# Mutations at the interface between a nanobody and PncC

The target is the nicotinamide-nucleotide amidohydrolase PncC: MKKVSDILAFLKAQELILTTAESCTAGRIIHLLAKISGSGECLDAGYVVYSVEAKKRLLGVKQQTIDCFTLTSEEVAREMVEGALKDSTANVVVATTGVAGPESIDGIPKGTVCFGWGFKQSKKLIVYTETKHFNGTRTQVLTKAARYALSRIPVLHKKLSSKKKDS

The starting binder is a 120-residue nanobody: EVQLVESGGGLVQAGGSLRLSCAASGFTFSSANMYWYRQAPGKEREWVAAINPKGMSIYADSVKGRFTISRDNSKNTVYLQMNSLKPEDTAVYYCNVKVKVRGILTNQYWGQGTQVTVSS

Modelled complex:
């Protein structure tokens, strides 16, 4: 997995401004970047939306989506991304919602984290989502999830760039 | 084993309608969430609509009010009714299912897709 400093260098090189929308990771994603000197150039906002009501009020997550797919779902993560992009000046957002442990919640196994990544380029919004399972303690799960969230940004951004080169 | 077969694509003029079907087999259809995605040339595959086992649905903003996802559990089939079609709806449309492996963890399966072309 790439070092966080490499991710920051990527953000700078690609003129990406990141906002995070974190539930289970509780600010760990933005913290990993913010502790590096010079990161402020690439950061807009960090939302920590731990409660259901905070997700709805601050990021516009719909109750219908929660009812249809539960809180720990890619569908909720997508709406967290969309809300954070709309409310901030960022051109990339990463979102997390999940069950870190020690217990399962609503039939969802501990260590399950749903991610969203949103990229805004020239008024286009492209959203990717993924569900991952991480082994370990609560702290290990949250740390792995936060690092994974950042590590995907260059991979997904490069996919967008190659797709823009239409034949 | 899991198979998804889309049909109903074609060429249609802007403002027209199409109904896509996806026949599913190899899993317990009545308990699965079902999805439609689309992929325009040179672009990433994007989510269009989702429906849960109870028939509750959600839509991407770009299609809300124009597209309707539905399911018939007796025929193991999911549908996408597309109305008021626009040239920007031109894409290959894919049916998708996430089949449970353990808890919420799933394997994703995709159909081969059906082409929808909307001419101006």
């Amino acid at each position: 997995m790439k070092k966080v400093s490499d991710i920051l260098a990527f953000l700078k090189a690609q003129e990406l401004i990141l906002t995070t929308a974190e539930s289970c990771t509780a600010g760990r994603i933005i913290h990993l970047l913010a502790k590096i000197s010079g990161s402020g150039e690439c950061l807009d906002a960090g939302y920590v939306v731990y409660s259901v009501e905070a997700k709805k009020r601050l990021l516009g997550v719909k109750q219908q989506t929660i009812d249809c797919f539960t809180l720990t779902s890619e569908e909720v993560a997508r709406e967290m991304v969309e809300g954070a992009l709309k409310d901030s000046t960022a051109n990339v957002v990463v979102a997390t919602t999940g069950v870190a442990g020690p217990e399962s919640i609503d039939g969802i196994p501990k260590g399950t984290v749903c991610f969203g990544w949103g990229f805004k380029q020239s008024k286009k919004l492209i959203v990717y989502t993924e569900t991952k399972h991480f082994n370990g303690t609560r702290t290990q799960v949250l740390t792995k999830a936060a690092r994974y969230a950042l590590s995907r940004i260059p991979v997904l951004h490069k996919k967008l760039s190659s797709k823009k080169k239409d034949s | 084993e899991v198979q998804l077969v889309e049909s109903g694509g074609g060429l249609v003029q802007a403002g027209g309608s199409l109904r896509l079907s996806c026949a599913a087999s190899g899993f317990t259809f009545s308990s699965a969430n079902m999805y439609w995605y689309r992929q325009a040339p040179g672009k990433e595959r994007e989510w269009v609509a989702a429906i849960n086992p109870k028939g509750m649905s959600i839509y991407a903003d770009s299609v809300k009010g124009r597209f309707t996802i539905s399911r018939d559990n007796s025929k193991n089939t999911v549908y996408l009714q597309m109305n008021s079609l626009k040239p920007e709806d031109t894409a290959v449309y894919y049916c998708n299912v996430k089949v449970k492996v353990r808890g919420i963890l799933t394997n994703q399966y995709w159909g081969q897709g059906t082409q929808v072309t909307v001419s101006s």

The site centres on the target's helical residues Gln64, Thr65, Cys68, Phe69, Glu74, Glu75 and Arg78, which face the nanobody's CDR loops and framework. Nanobody numbering is sequential rather than by an antibody scheme. Mutated residues always belong to the binder, and those they touch to the target. All structures and binding outcomes here are computed, and none comes from an assay.

## 1. Positions 35, 58 and 105

This design has arginine in place of Tyr35, glycine in place of Ile58 and isoleucine in place of Leu105. Tyr35 hydrogen-bonds to Glu75, Ile58 rests against Gln64, Thr65, Phe69 and Glu75, and Leu105 has no steady partner. Predicted affinity falls sharply, and no reliable pose emerges. Removing two central side chains probably costs too much packing.

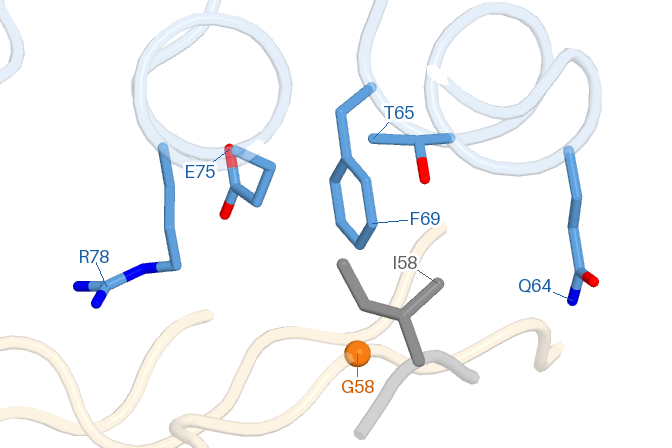
Glycine in place of Ile58 near Gln64, Thr65, Phe69 and Glu75, with old side chains gray, new ones orange and target residues blue. Only one of the repeated predictions is pictured each time, with dashes for its possible hydrogen bonds; the text goes by what most predictions agree on, which may be fewer bonds.

## 2. Positions 33, 50 and 58

Serine stands in place of Asn33, methionine in place of Ala50 and valine in place of Ile58. All three original residues touch Phe69. The design is a much poorer predicted binder, without a dependable pose. Shrinking two neighbours of the ring while enlarging another may spoil the fit.

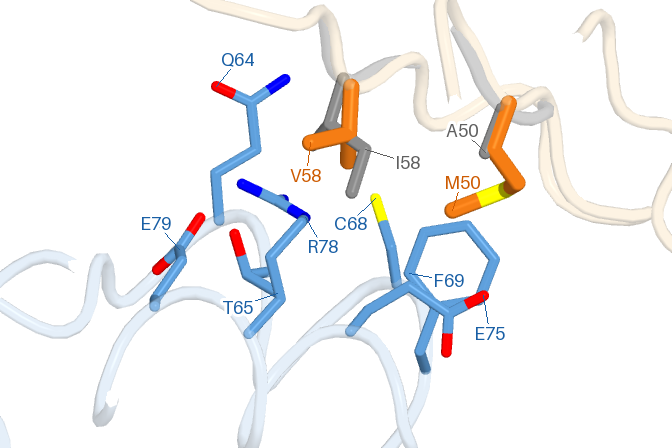
Valine 58 and methionine 50, overlaid on the earlier pose near Thr65, Phe69 and Glu75.

## 3. Positions 50 and 56

CDR2 takes valine in place of Ala50, which touches Phe69, and glycine in place of Met56, which lies against Asp67 and Cys68. The modelled interaction gets much stronger, making this the best design so far. The pose shifts: Val50 reaches Glu75 as well as Phe69, while Gly56 only grazes Cys68 and Phe69. Valine may fill a gap while glycine lets the loop settle.

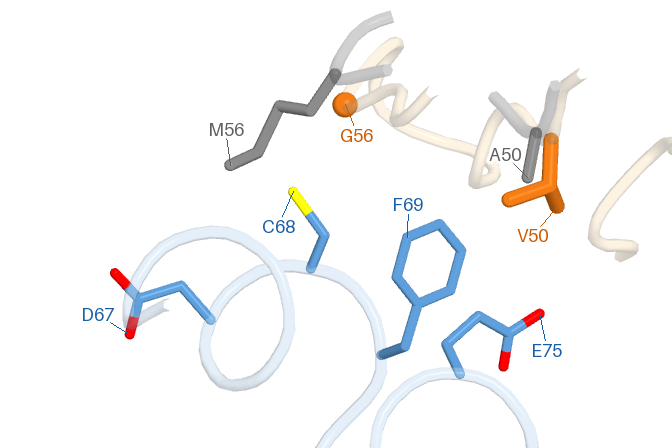
Valine 50 and glycine 56 with Asp67, Cys68, Phe69 and Glu75.

## 4. Positions 35 and 56

Serine comes in place of Tyr35, the partner of Glu75, and glutamate in place of Gly56, beside Cys68. Predicted affinity falls steeply, leaving the pose uncertain. Serine is probably too short to reach Glu75, and glutamate may crowd the loop.

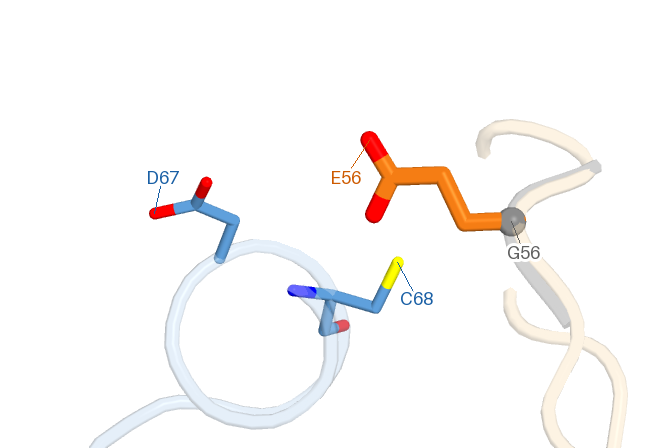
Glutamate 56, overlaid on the earlier pose near Asp67 and Cys68.

## 5. Positions 31, 100 and 101

This design has asparagine in place of Ser31 and tyrosines in place of Lys100 and Val101, none of which contacts the target steadily. It is a poorer predicted binder. Tyr100 merely brushes Thr131 and the others remain unengaged, so the contacts offer no explanation.

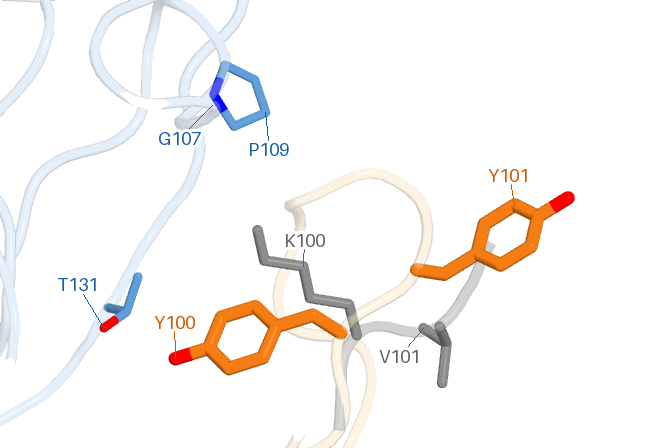
Tyrosines 100 and 101 with Gly107, Pro109 and Thr131.

## 6. Positions 50, 100 and 104

The mutations are isoleucine in place of Val50, alanine in place of Lys100 and valine in place of Ile104. Val50 meets Phe69 and Glu75, Lys100 is unengaged, and Ile104 now lies against His133. The modelled interaction gets far weaker, with no trustworthy pose. Isoleucine may overfill position 50, or valine may fall short of His133.

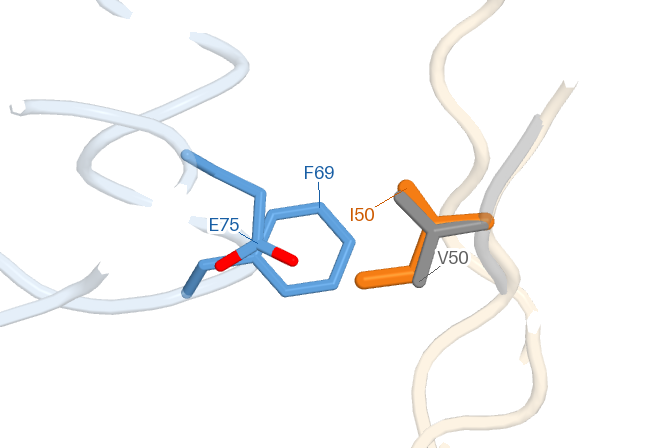
Isoleucine 50, overlaid on the earlier pose beside Phe69 and Glu75.

## 7. Positions 31, 102 and 105

Threonine goes in place of Ser31, glycine in place of Arg102 and valine in place of Leu105, all previously without steady partners. Predicted affinity rises, and this becomes the best design so far. Val105 sits against Thr131, Gly102 skims Pro109, and Thr31 remains free. The binder's Glu44 also gains a salt bridge to the target's Lys159. Smaller side chains may let CDR3 approach the target's strand.

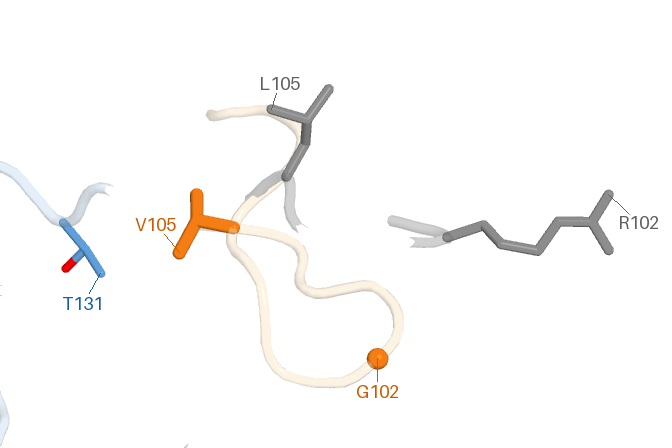
Valine 105 and glycine 102 with Thr131.

## 8. Positions 35, 50 and 57

Here leucine is in place of Tyr35, aspartate in place of Val50 and arginine in place of Ser57. The first two originals touch Glu75, and Ser57's backbone hydrogen-bonds to Gln64. The result is a far poorer predicted binder. Arg57 keeps the backbone bond, but Leu35 loses contact and Glu44's salt bridge disappears. Asp50 still meets Phe69 and Glu75, and its negative charge probably repels the glutamate.

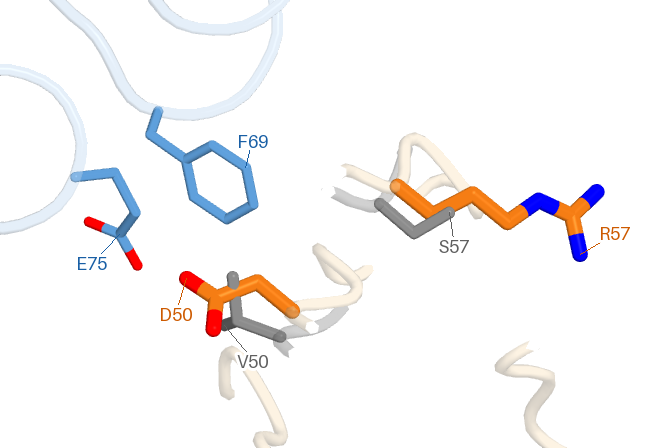
Aspartate 50 and arginine 57 with Phe69 and Glu75.

## 9. Positions 56, 102 and 103

This design carries valine in place of Gly56, alanine in place of Gly102 and leucine in place of Gly103. Gly56 lightly touches Cys68 and Phe69, and the other two graze Pro109. Predicted affinity falls markedly, and the pose is unresolved. These loops may need the room or backbone freedom that glycine provides.

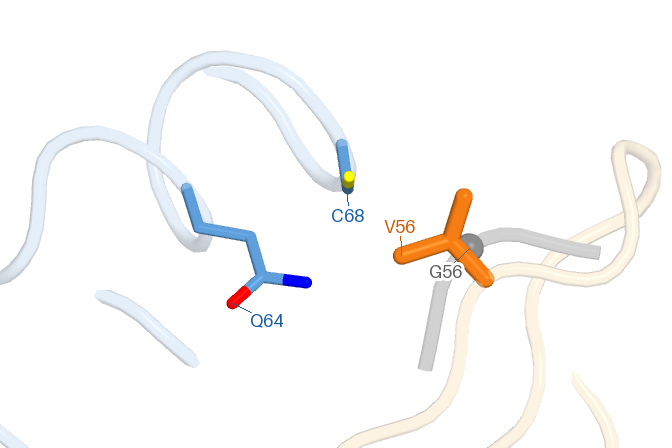
Valine 56 near Gln64 and Cys68.

## 10. Positions 51 and 98

Alanine appears in place of Ile51, which brushes Phe69, and arginine in place of Lys98, which forms a salt bridge with Glu74. The modelled interaction gets much weaker. Both contacts survive, although Glu44 loses its bridge to Lys159. The cause is unclear, but alanine may support CDR2 less well.

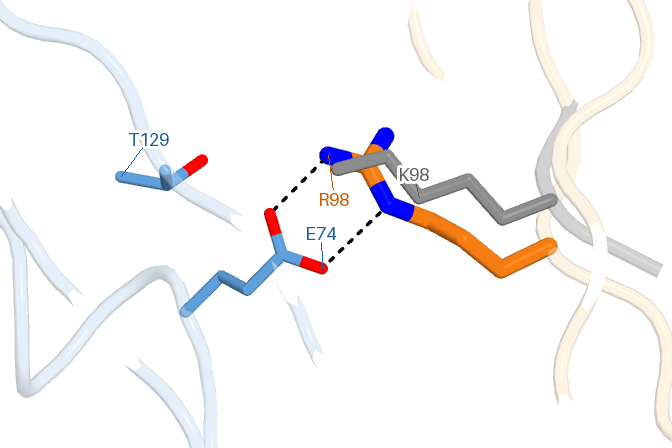
Arginine 98 with Glu74 and Thr129.

## 11. Positions 52 and 103

The design has aspartate in place of Asn52 and asparagine in place of Gly103. Asn52 hydrogen-bonds to the backbone of Cys68 and leans on Phe69, while Gly103 skims Pro109. Predicted affinity falls a long way, and no firm pose is found. Aspartate lacks the amide donor that probably makes the Cys68 bond, and asparagine may crowd CDR3.

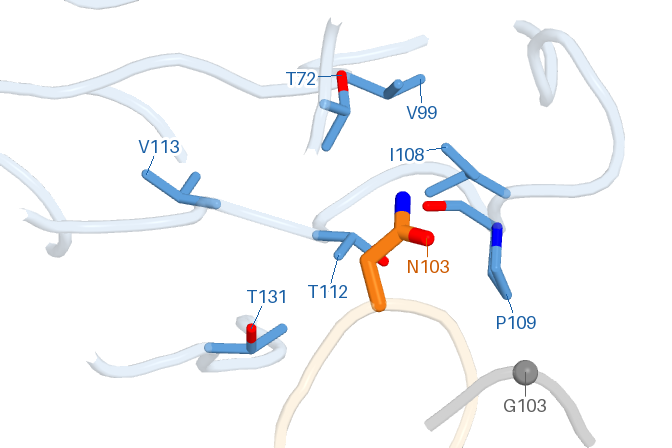
Asparagine 103, overlaid on the earlier pose near the target's Ile108, Pro109 and Thr112.

## 12. Positions 35 and 51

Phenylalanine is put in place of Tyr35, bonded to Glu75, and leucine in place of Ile51, at the edge of Phe69. This is a much poorer predicted binder, whose placement is uncertain. Phenylalanine keeps the ring but lacks the hydroxyl, suggesting that the hydrogen bond matters, though leucine may share responsibility.

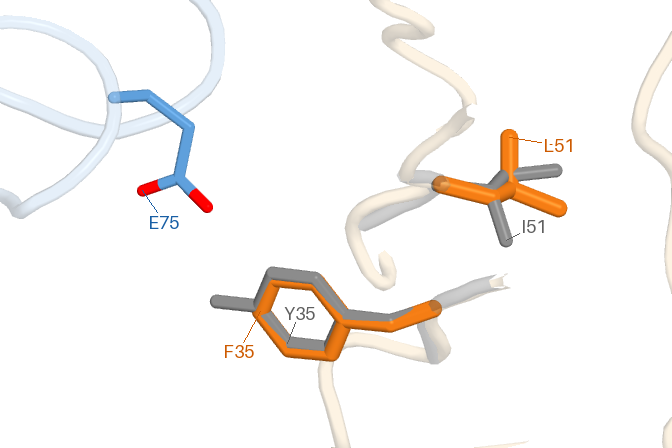
Phenylalanine 35 and leucine 51, overlaid on the earlier pose with Glu75.

## 13. Positions 50, 56 and 108

Alanine returns in place of Val50, which touches Phe69 and Glu75, and methionine in place of Gly56, beside Cys68. Glutamate enters in place of the unengaged Gln108. The modelled interaction gets weaker. Met56 regains Asp67 and Cys68, Glu108 stays free, and the binder's Asp61 pairs with the target's Lys62. However, Ala50 misses Glu75, and the binder's Glu44 loses Tyr128 and Lys159, which supports the value of the Val50 and Gly56 pair.

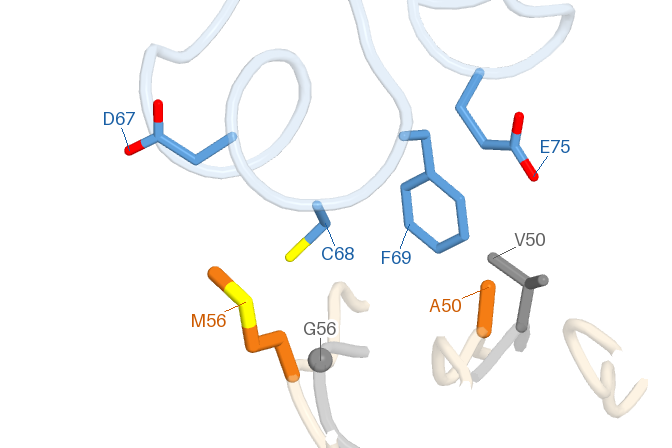
Alanine 50 and methionine 56 with Asp67, Cys68, Phe69 and Glu75.

## 14. Positions 99, 101 and 108

CDR3 receives proline in place of Val99, lysine in place of Val101 and glutamate in place of Gln108, none previously in steady contact. The design is a better predicted binder and becomes the best design so far. The new residues are equally unengaged, so contacts cannot explain the gain. Proline might stiffen the loop in a useful shape.

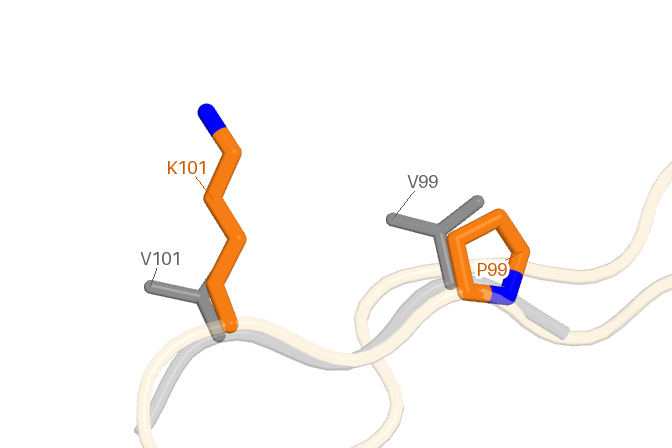
Proline 99 and lysine 101, with no target residue close enough to draw.

## 15. Positions 33, 35 and 98

This design has valine in place of Asn33, lysine in place of Tyr35 and tryptophan in place of Lys98, which touch Phe69, Glu75 and Glu74 respectively. Predicted affinity falls heavily, with no credible pose. Tryptophan cannot form the salt bridge, and flexible lysine is probably a poor substitute for tyrosine's ring.

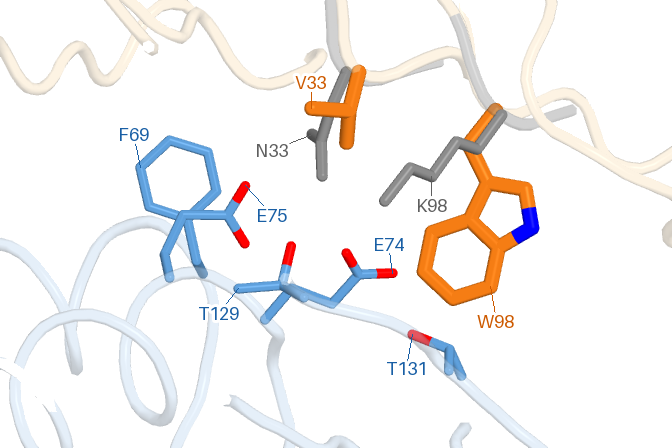
Tryptophan 98 and valine 33, overlaid on the earlier pose near Phe69, Glu74 and Glu75.

## 16. Positions 35, 58 and 103

Asparagine stands in place of Tyr35, leucine in place of Ile58 and threonine in place of Gly103. Tyr35 bonds to Glu75, Ile58 covers Gln64, Thr65, Phe69 and Glu75, and Gly103 grazes Pro109. The modelled interaction gets far weaker. Leu58 keeps its predecessor's partners, but Asn35 and Thr103 have none, and Val50 leaves Glu75. Weakened contact around that glutamate is a likely cause.

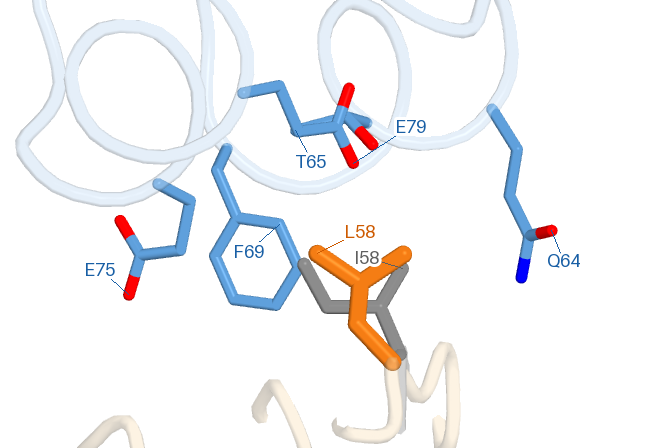
Leucine 58 with Gln64, Thr65, Phe69, Glu75 and Glu79.

## What the predictions favor

Design 14 is the best overall, a far better predicted binder than the start, with a confidently modelled interface. It carries Thr31, Val50, Gly56, Pro99, Lys101, Gly102, Val105 and Glu108.

Its sequence is: EVQLVESGGGLVQAGGSLRLSCAASGFTFSTANMYWYRQAPGKEREWVAVINPKGGSIYADSVKGRFTISRDNSKNTVYLQMNSLKPEDTAVYYCNVKPKKGGIVTNEYWGQGTQVTVSS

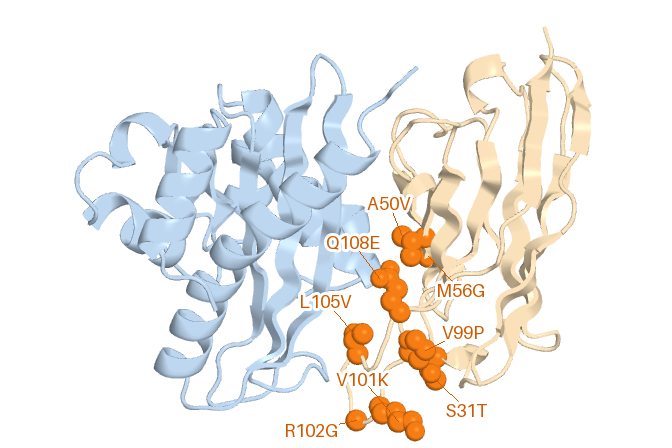
The final complex, with the target pale blue, the binder pale orange and side chains that differ from the start as orange spheres.

Because mutations come in groups, individual preferences remain inferences. The predictions favor a close fit around the target's Phe69 and Glu75: compact hydrophobic Val50 and Ile58, an amide at 52 to bond with the backbone of Cys68, and Asn33 against the ring. Tyr35 supplies both packing and a hydrogen bond to Glu75, and every design replacing it fares far worse.

Around this core, the binder's Lys98 pairs with Glu74, Ser57's backbone bonds to Gln64, and aliphatic Ile104 and Val105 meet His133 and Thr131. In the framework, Trp47 rests on Arg78, while Glu44 hydrogen-bonds to Tyr128 and touches Ile126, Leu160 and Lys163. The predictions favor glycine at binder positions 56, 102 and 103, and argue against acidic residues at 50 and 52, a larger side chain at 50 or a smaller one at 58.